# Walking a minibinder through edits against a Bacillales CRISPR-associated protein

The target is a CRISPR-associated protein from Bacillales, and the sequence used here may be only one domain of it.

Target sequence: MSVRTMVLLFSHSLMSEQEEEARERWRVGRFAALPAELQERWSQIPPEGPFPADWLDPIWNWIEQETVPGDLVLVHGEPGAILLAVAWCRRHGRIPLYATTRREYTSVPRPDGGVENRHVFRHVQFREYPSLPDDAGIFPSD

Starting binder, an 84-residue minibinder: GLIEYLRGLSPEEFVDFVHEEGYPYYYAYEEALEAAEDAEGDEEAAEALFAAAEEYYEQFIYMLMYLYEAYENGQDFDFFFDRR

A model of the two together, with the target as the first chain:
Amino acid sequence: MSVRTMVLLFSHSLMSEQEEEARERWRVGRFAALPAELQERWSQIPPEGPFPADWLDPIWNWIEQETVPGDLVLVHGEPGAILLAVAWCRRHGRIPLYATTRREYTSVPRPDGGVENRHVFRHVQFREYPSLPDDAGIFPSD
Amino acid sequence: GLIEYLRGLSPEEFVDFVHEEGYPYYYAYEEALEAAEDAEGDEEAAEALFAAAEEYYEQFIYMLMYLYEAYENGQDFDFFFDRR
């Protein structure tokens, strides 16, 4: 019976549905949010000049201390940050995930007895970042 | 071609290239999420923005992973994590 940690490299709060899926399908027993100073590094990557690849190094060290191989890392952020996080996860046996969502239309009651129609986002599922079994044969190279 | 170009990049240049190529997709997706949170009754415009973002979302993930795997097959990612 394995219970996993899910690290949150994520700038939004988890939805209840995301927590529920993590616990039920992915066997998560612990969610690990970044400490405040590391969350700031993830969320506020300096925008000037080339992507600062070493800016996130303290985050990788923290993840290594807080997790074991087989644990999960929810990765959502800027493309360069995603790249580094996925690369780190693959080198260290952690499983990088992303969330999918769907827009839904729903009716919300008003205090005056009428209804208001709203669009809400609903969580659909977590997916693993894909592993490409054939690096040149399945997808266009150009 | 693209593979030869990628394999000529330093690790830092490669990260920057992927960031630059992926940023428009990231931006469009984040804008769609924010628009949904801020929906003001222009339902058709918001829905069109989300449909466009959803249409490209999996392409973005696959593009990112393709670039990563093309580079890694020619280079060792140890440069990113062992450079000190």

The binder sat on a mixed surface of the target. At its center was a helical stretch with a greasy face (Leu83, Leu84, Ala87) and basic residues close by (Arg90, Arg91). Around this lay the loop leading into Pro79, the strand residues Tyr98, His119 and Phe121, and a later loop containing Leu132 and Phe139. The binder met these mostly through its second, third and fourth helices. Phe14 and Val15 packed on the greasy face, while Glu69 paired with Arg90.

All structures here, and all judgments of better or worse, came from a computer model's predictions; nothing was measured in the lab. Whether any of these designs really binds is unknown. Each candidate below was compared with the best design so far.

1. The edit was Gly22Ala, on the binder's second helix. For binding to the target, it was predicted to be harmful, by a plain but not extreme margin. Gly22 had made only slight contact with the target's Pro79; Ala22 packed against it properly, and binder residues Tyr23 and Leu64 joined in. Glu69, however, lost its hydrogen bond to the backbone of the target's Leu132. The added methyl may have crowded a tight spot, but the contacts alone do not settle it. The starting design stayed the best so far.

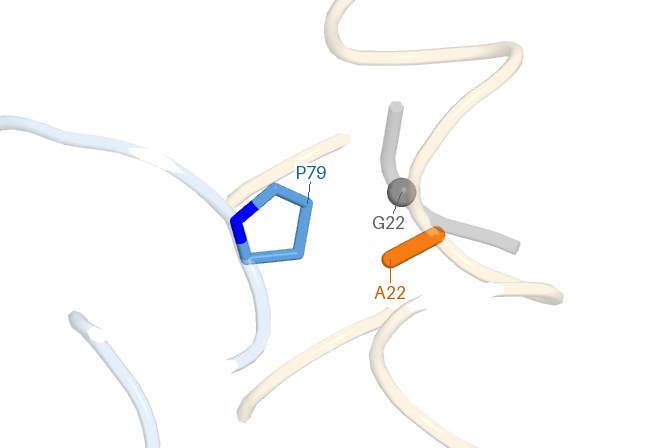
Close-up of Gly22Ala beside the target's Pro79, with the old side chain in gray, the new one in orange and target residues in blue. The close-ups each come from a single predicted structure, whose polar contacts are dashed; the discussion ignores those that don't recur across predictions.

2. The next candidate carried Tyr57Ala, on the third helix. The predicted consequence for complex formation was a large loss. Tyr57 had only brushed the target's His76 and Tyr98, yet with Ala57 the model found no placement it could trust. Alanine lacks the tyrosine's bulk and ring, which may have mattered here. The edit was dropped.

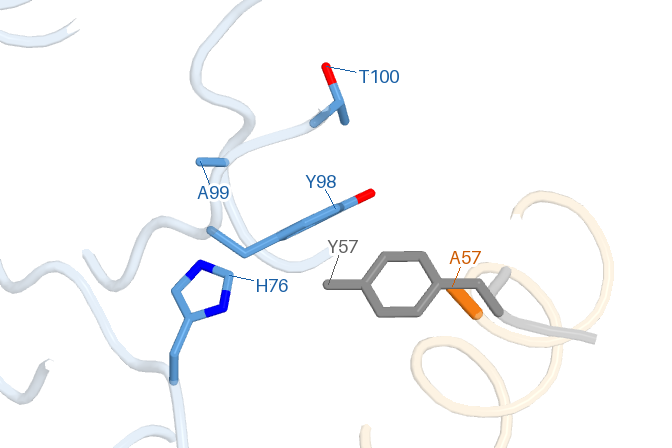
Close-up of Tyr57Ala with the target's His76, Tyr98, Ala99 and Thr100.

3. Phe14Gln came next, on the second helix. This variant showed much poorer predicted binding. Phe14 had packed on the target's Leu83; with Gln14 the complex was no longer modelled with confidence. A likely reason is polarity: glutamine is a poor partner for a leucine that had been covered by an aromatic ring. The starting design remained the one to beat.

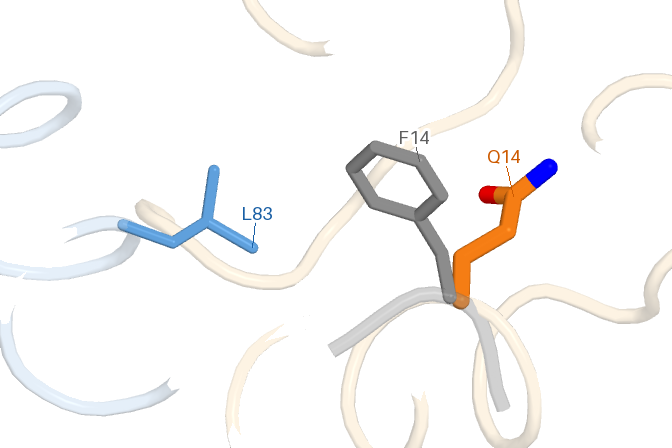
Close-up of Phe14Gln, laid onto the earlier design's pose, with the target's Leu83.

4. Tyr66Ile changed a third-helix residue. With this edit made, binding would probably be badly compromised, according to the model. Tyr66 had packed on the target's Leu132 and Phe139, and no reliable placement was found for the Ile66 version. Isoleucine is itself greasy, so a simple loss of hydrophobic character does not account for the result, and the contacts offer no clear explanation. The edit was not kept.

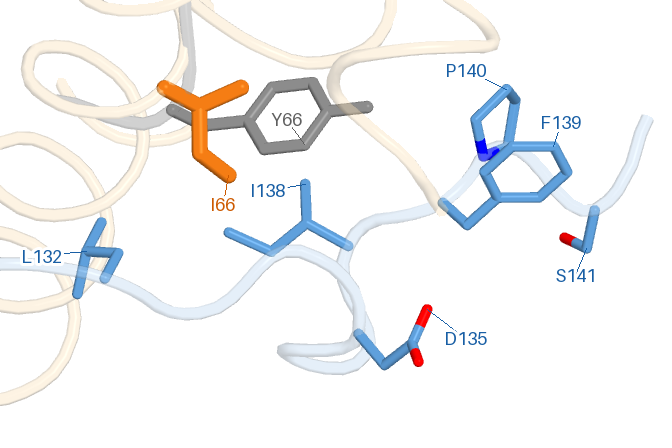
Close-up of Tyr66Ile with the target's Leu132, Asp135, Ile138, Phe139, Pro140 and Ser141.

5. Val15Ala trimmed a side chain on the second helix. For binding to the target, it was predicted to be severely harmful. Val15 had touched three target residues at once, Phe51, Leu83 and Leu84, and the model lost confidence in the complex when Ala15 took its place. The smaller side chain probably covered less of that greasy patch. The best design so far was unchanged.

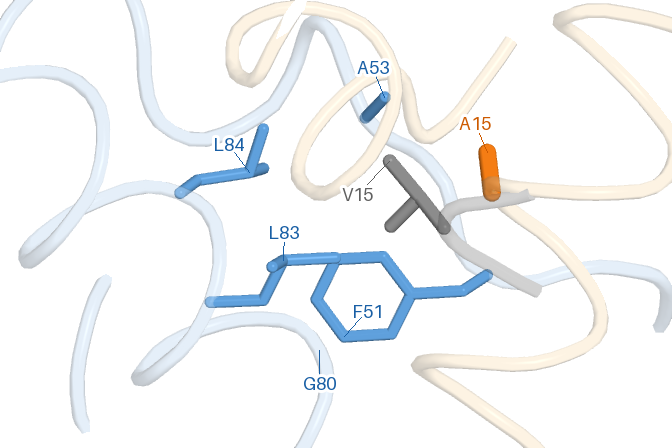
Close-up of Val15Ala, laid onto the earlier design's pose, with the target's Phe51, Ala53, Gly80, Leu83 and Leu84.

6. Glu43Leu replaced a charged residue on the third helix with a greasy one. The predicted consequence for complex formation was a large loss. Glu43 had both hydrogen-bonded to and packed against the target's His119; no dependable pose emerged with Leu43. Leucine cannot form that hydrogen bond, which may be why the swap was costly. The edit was set aside.

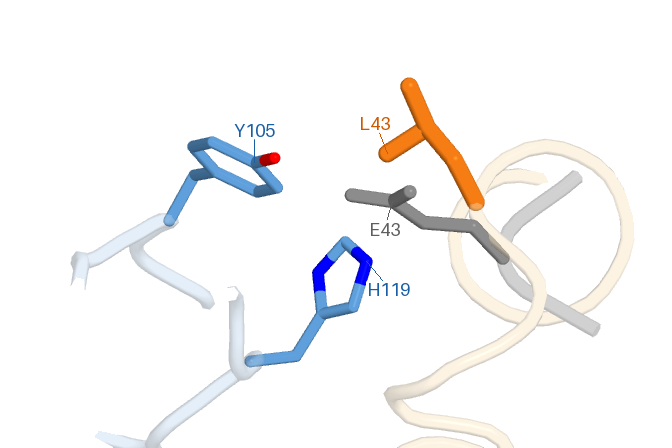
Close-up of Glu43Leu, laid onto the earlier design's pose, with the target's Tyr105 and His119.

7. Glu69Met was made further along the same helix. The variant showed far poorer predicted binding. Glu69 had formed a salt bridge with the target's Arg90, accepted a place against Leu132 and hydrogen-bonded to that residue's backbone. With Met69, the modelled complex became uncertain. Methionine is of similar length but uncharged, so the missing charge opposite Arg90 is a reasonable suspect. The edit was not carried forward.

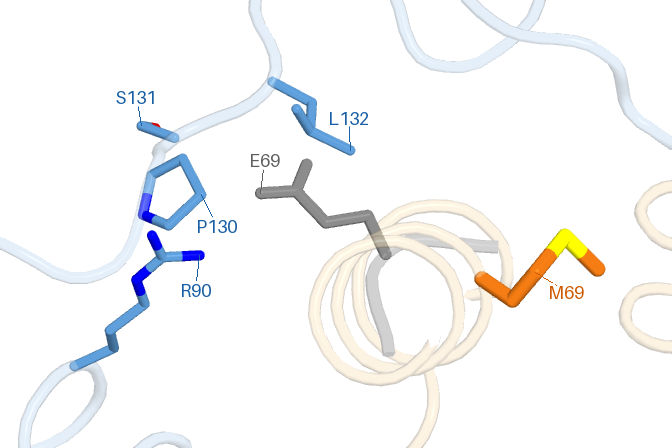
Close-up of Glu69Met, laid onto the earlier design's pose, with the target's Arg90, Pro130, Ser131 and Leu132.

8. Glu69Ala tested the same position with a much smaller residue. If this edit were made, binding would probably be strongly compromised, the model suggested. The contacts at stake were again those with the target's Arg90 and Leu132, and again no trustworthy pose was found. Alanine, too, has no charge to offer the arginine. Glu69 stayed in place.

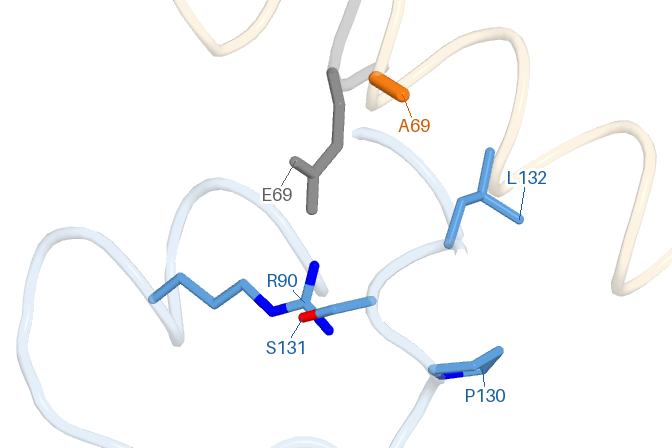
Close-up of Glu69Ala with the target's Arg90, Pro130, Ser131 and Leu132.

9. Glu69Val put a branched, greasy side chain there instead. For binding to the target, it was predicted to be very harmful. Val69 left the model without a confident complex, so its new contacts cannot be read. Like the other two replacements, valine is uncharged, which fits the idea that Arg90 needs an acidic partner. The starting design still stood.

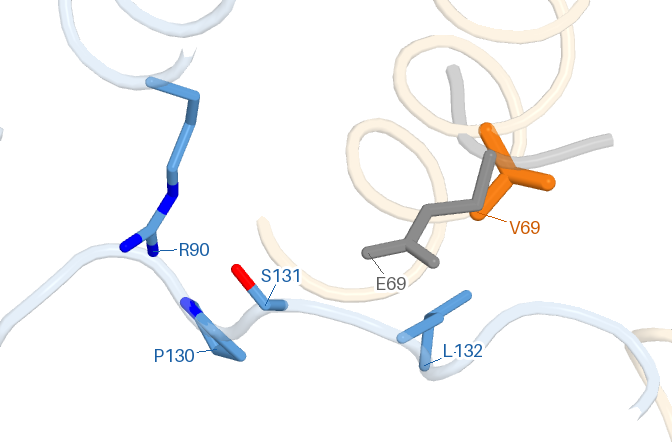
Close-up of Glu69Val with the target's Arg90, Pro130, Ser131 and Leu132.

10. Phe50His altered the third helix where it faced the target's strands. The predicted consequence for complex formation was a large loss. Phe50 had packed on the target's Phe121, and the His50 version could not be placed reliably. Histidine is also aromatic, but it is more polar, and that may suit a neighboring phenylalanine less well. Phe50 was retained.

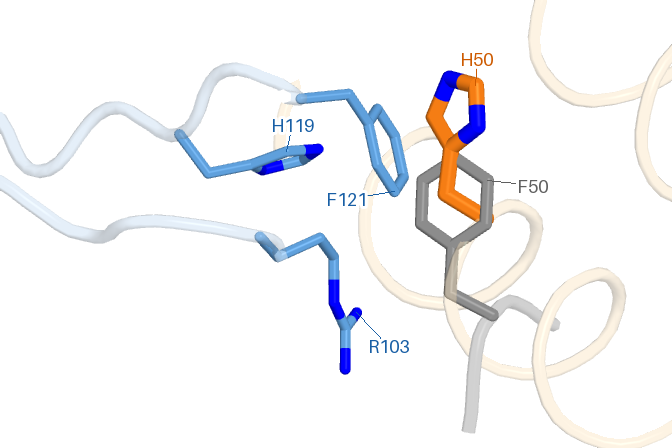
Close-up of Phe50His with the target's Arg103, His119 and Phe121.

11. Phe60Met exchanged a rigid ring for a flexible chain on the third helix. This variant showed better predicted binding, by a plain margin. Phe60 had packed on the target's Pro79 and Ile82; Met60 kept Pro79 but gave up Ile82, while the binder's Leu64 gained contact with Pro79. Methionine's flexibility may have let the neighbors share this greasy patch more comfortably. Phe60Met was carried forward as the new best design so far.

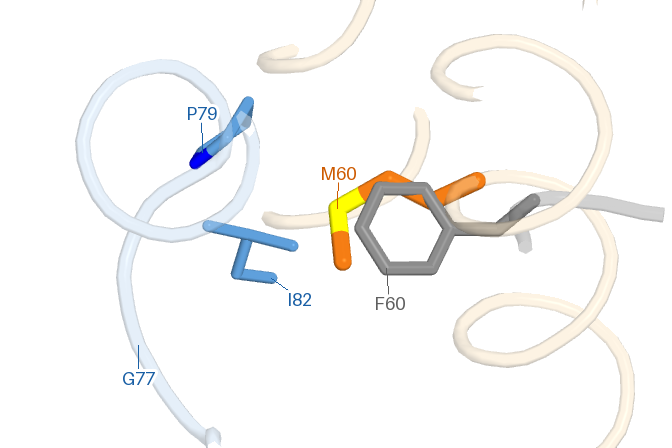
Close-up of Phe60Met with the target's Gly77, Pro79 and Ile82.

12. Tyr66Ser returned to position 66, now in the Phe60Met background. If this edit were made, predicted binding would probably be left about where it was. Tyr66 had packed on the target's Leu132 and Phe139, whereas Ser66 made only faint contact with Leu132. Losing so much contact at so little cost is not explained by the contacts, and it sits awkwardly beside the large loss for Tyr66Ile, which was tried in a different background. The edit was not adopted.

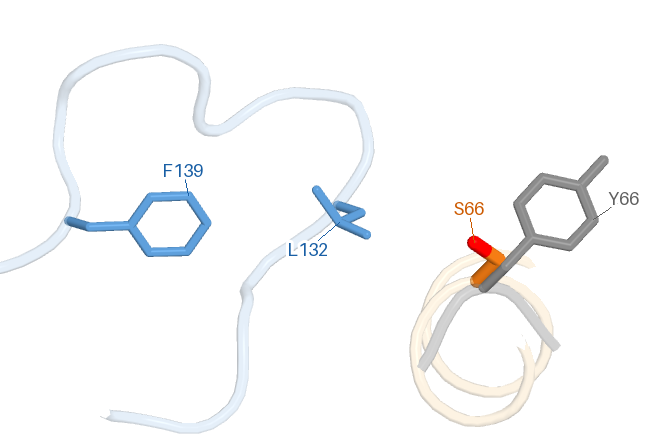
Close-up of Tyr66Ser with the target's Leu132 and Phe139.

13. Glu69Pro placed a proline in the middle of the third helix. For binding to the target, it was predicted to be severely harmful. Pro69 still packed on the target's Leu132, but the salt bridge to Arg90 was gone. Elsewhere, His19 lost its contacts with Gly80. The missing charge fits the earlier results at this position, and proline's habit of disrupting helices may have added to the damage. The Phe60Met design remained the best so far.

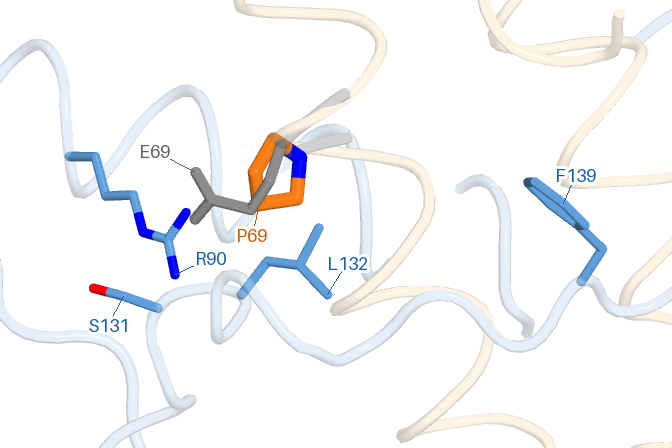
Close-up of Glu69Pro with the target's Arg90, Ser131, Leu132 and Phe139.

14. Tyr68Leu replaced an aromatic residue on the third helix. The predicted consequence for complex formation was a plain gain. Tyr68 had packed on the target's Leu83 and Ala87, and Leu68 held both contacts; next to it, Leu67 newly reached Phe139. Leucine, lacking the tyrosine's polar hydroxyl, may simply suit this greasy patch better. Tyr68Leu was carried forward alongside Phe60Met.

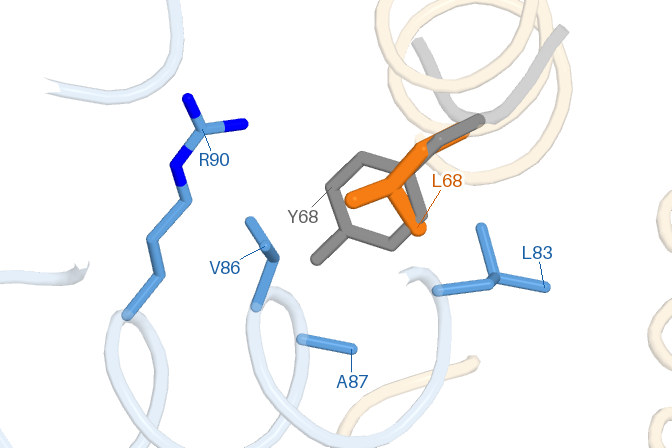
Close-up of Tyr68Leu with the target's Leu83, Val86, Ala87 and Arg90.

15. Tyr57Lys revisited position 57 with a long, charged side chain. The variant showed much poorer predicted binding. In the best design so far, Tyr57 packed on the target's His76 and hydrogen-bonded to the backbone of Gly77. Lys57 bonded to the backbone of Ala99 instead, the whole pose shifted, and Val15 lost its contacts with Leu83 and Leu84. Lysine can hydrogen-bond but has no aromatic ring, a lack it shares with alanine. Tyr57 was kept.

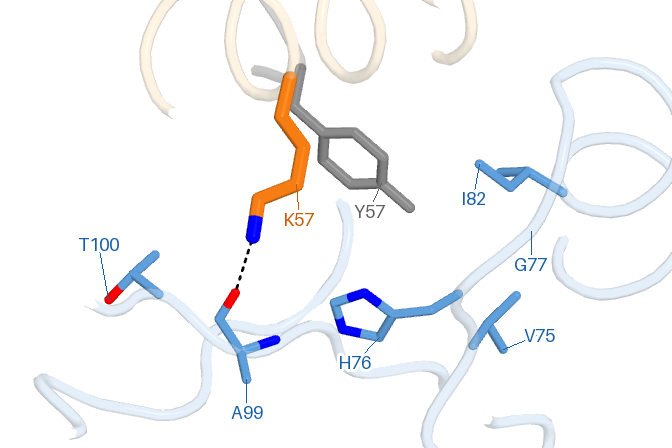
Close-up of Tyr57Lys with the target's Val75, His76, Gly77, Ile82, Ala99 and Thr100.

16. Met63Lys introduced a positive charge on the third helix. If this edit were made, predicted binding would probably be more or less untouched. Met63 had barely met the target's Phe139, and Lys63 made no steady contact at all, which may be why the swap mattered little. Yet the salt bridges from Glu69 to Arg90 and from Asp82 to Arg91 also disappeared from the model, and the contacts do not explain why that carried no penalty. The edit was not adopted.

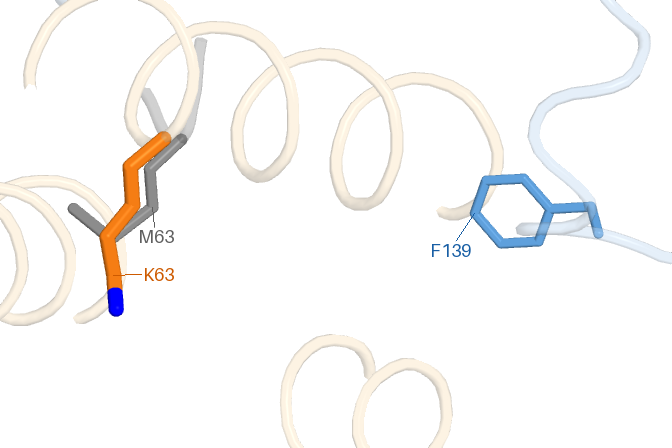
Close-up of Met63Lys with the target's Phe139.

The overall best was therefore the starting design with Phe60Met/Tyr68Leu, predicted to bind far better than the start and modelled with a confident interface.

Final binder sequence: GLIEYLRGLSPEEFVDFVHEEGYPYYYAYEEALEAAEDAEGDEEAAEALFAAAEEYYEQMIYMLMYLLEAYENGQDFDFFFDRR

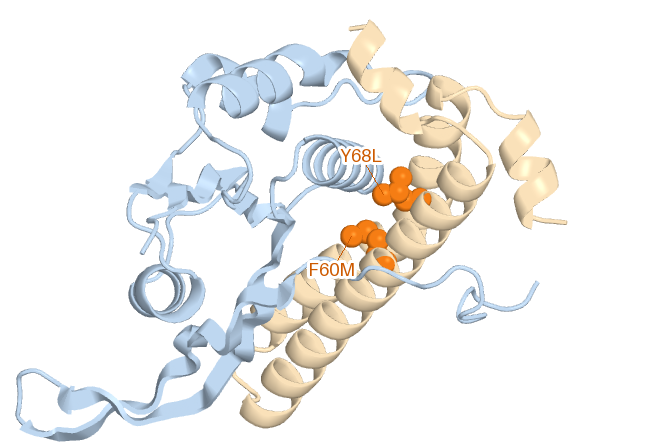
The whole final complex, with the target in pale blue, the binder in pale orange and the side chains that differ from the start as orange spheres.

What does this target want from a binder? The predictions favor a greasy second helix against Phe51, Leu83 and Leu84: an aromatic residue at position 14 rather than glutamine, and valine rather than the smaller alanine at 15. On the third helix, they favor phenylalanine at 50 near Phe121, tyrosine at 57 near His76 and Gly77, methionine at 60 against Pro79, and leucine at 68 over Leu83 and Ala87.

Charge matters in specific places. Glutamate at 69, facing Arg90, was the most heavily tested choice, and all four uncharged replacements were predicted to be far worse. Glutamate at 43, near His119, was also favored over leucine, though on a single test.

Other positions call for more caution. Glycine at 22 was preferred to alanine. Position 63 seemed tolerant of lysine. Position 66 remains unsettled, since isoleucine was predicted to do great harm and serine almost none, in different backgrounds. Asp16, His19, Ile61 and Met65 also make contacts in the final model, but no edit tested them.

The predictions advise against polar or shrunken side chains on the greasy patch at 14 and 15, and against giving up the acid opposite Arg90. They also caution against judging an edit by its contact tally: Gly22Ala gained contacts and was predicted to be worse, while Phe60Met lost one of its own and was predicted to be better.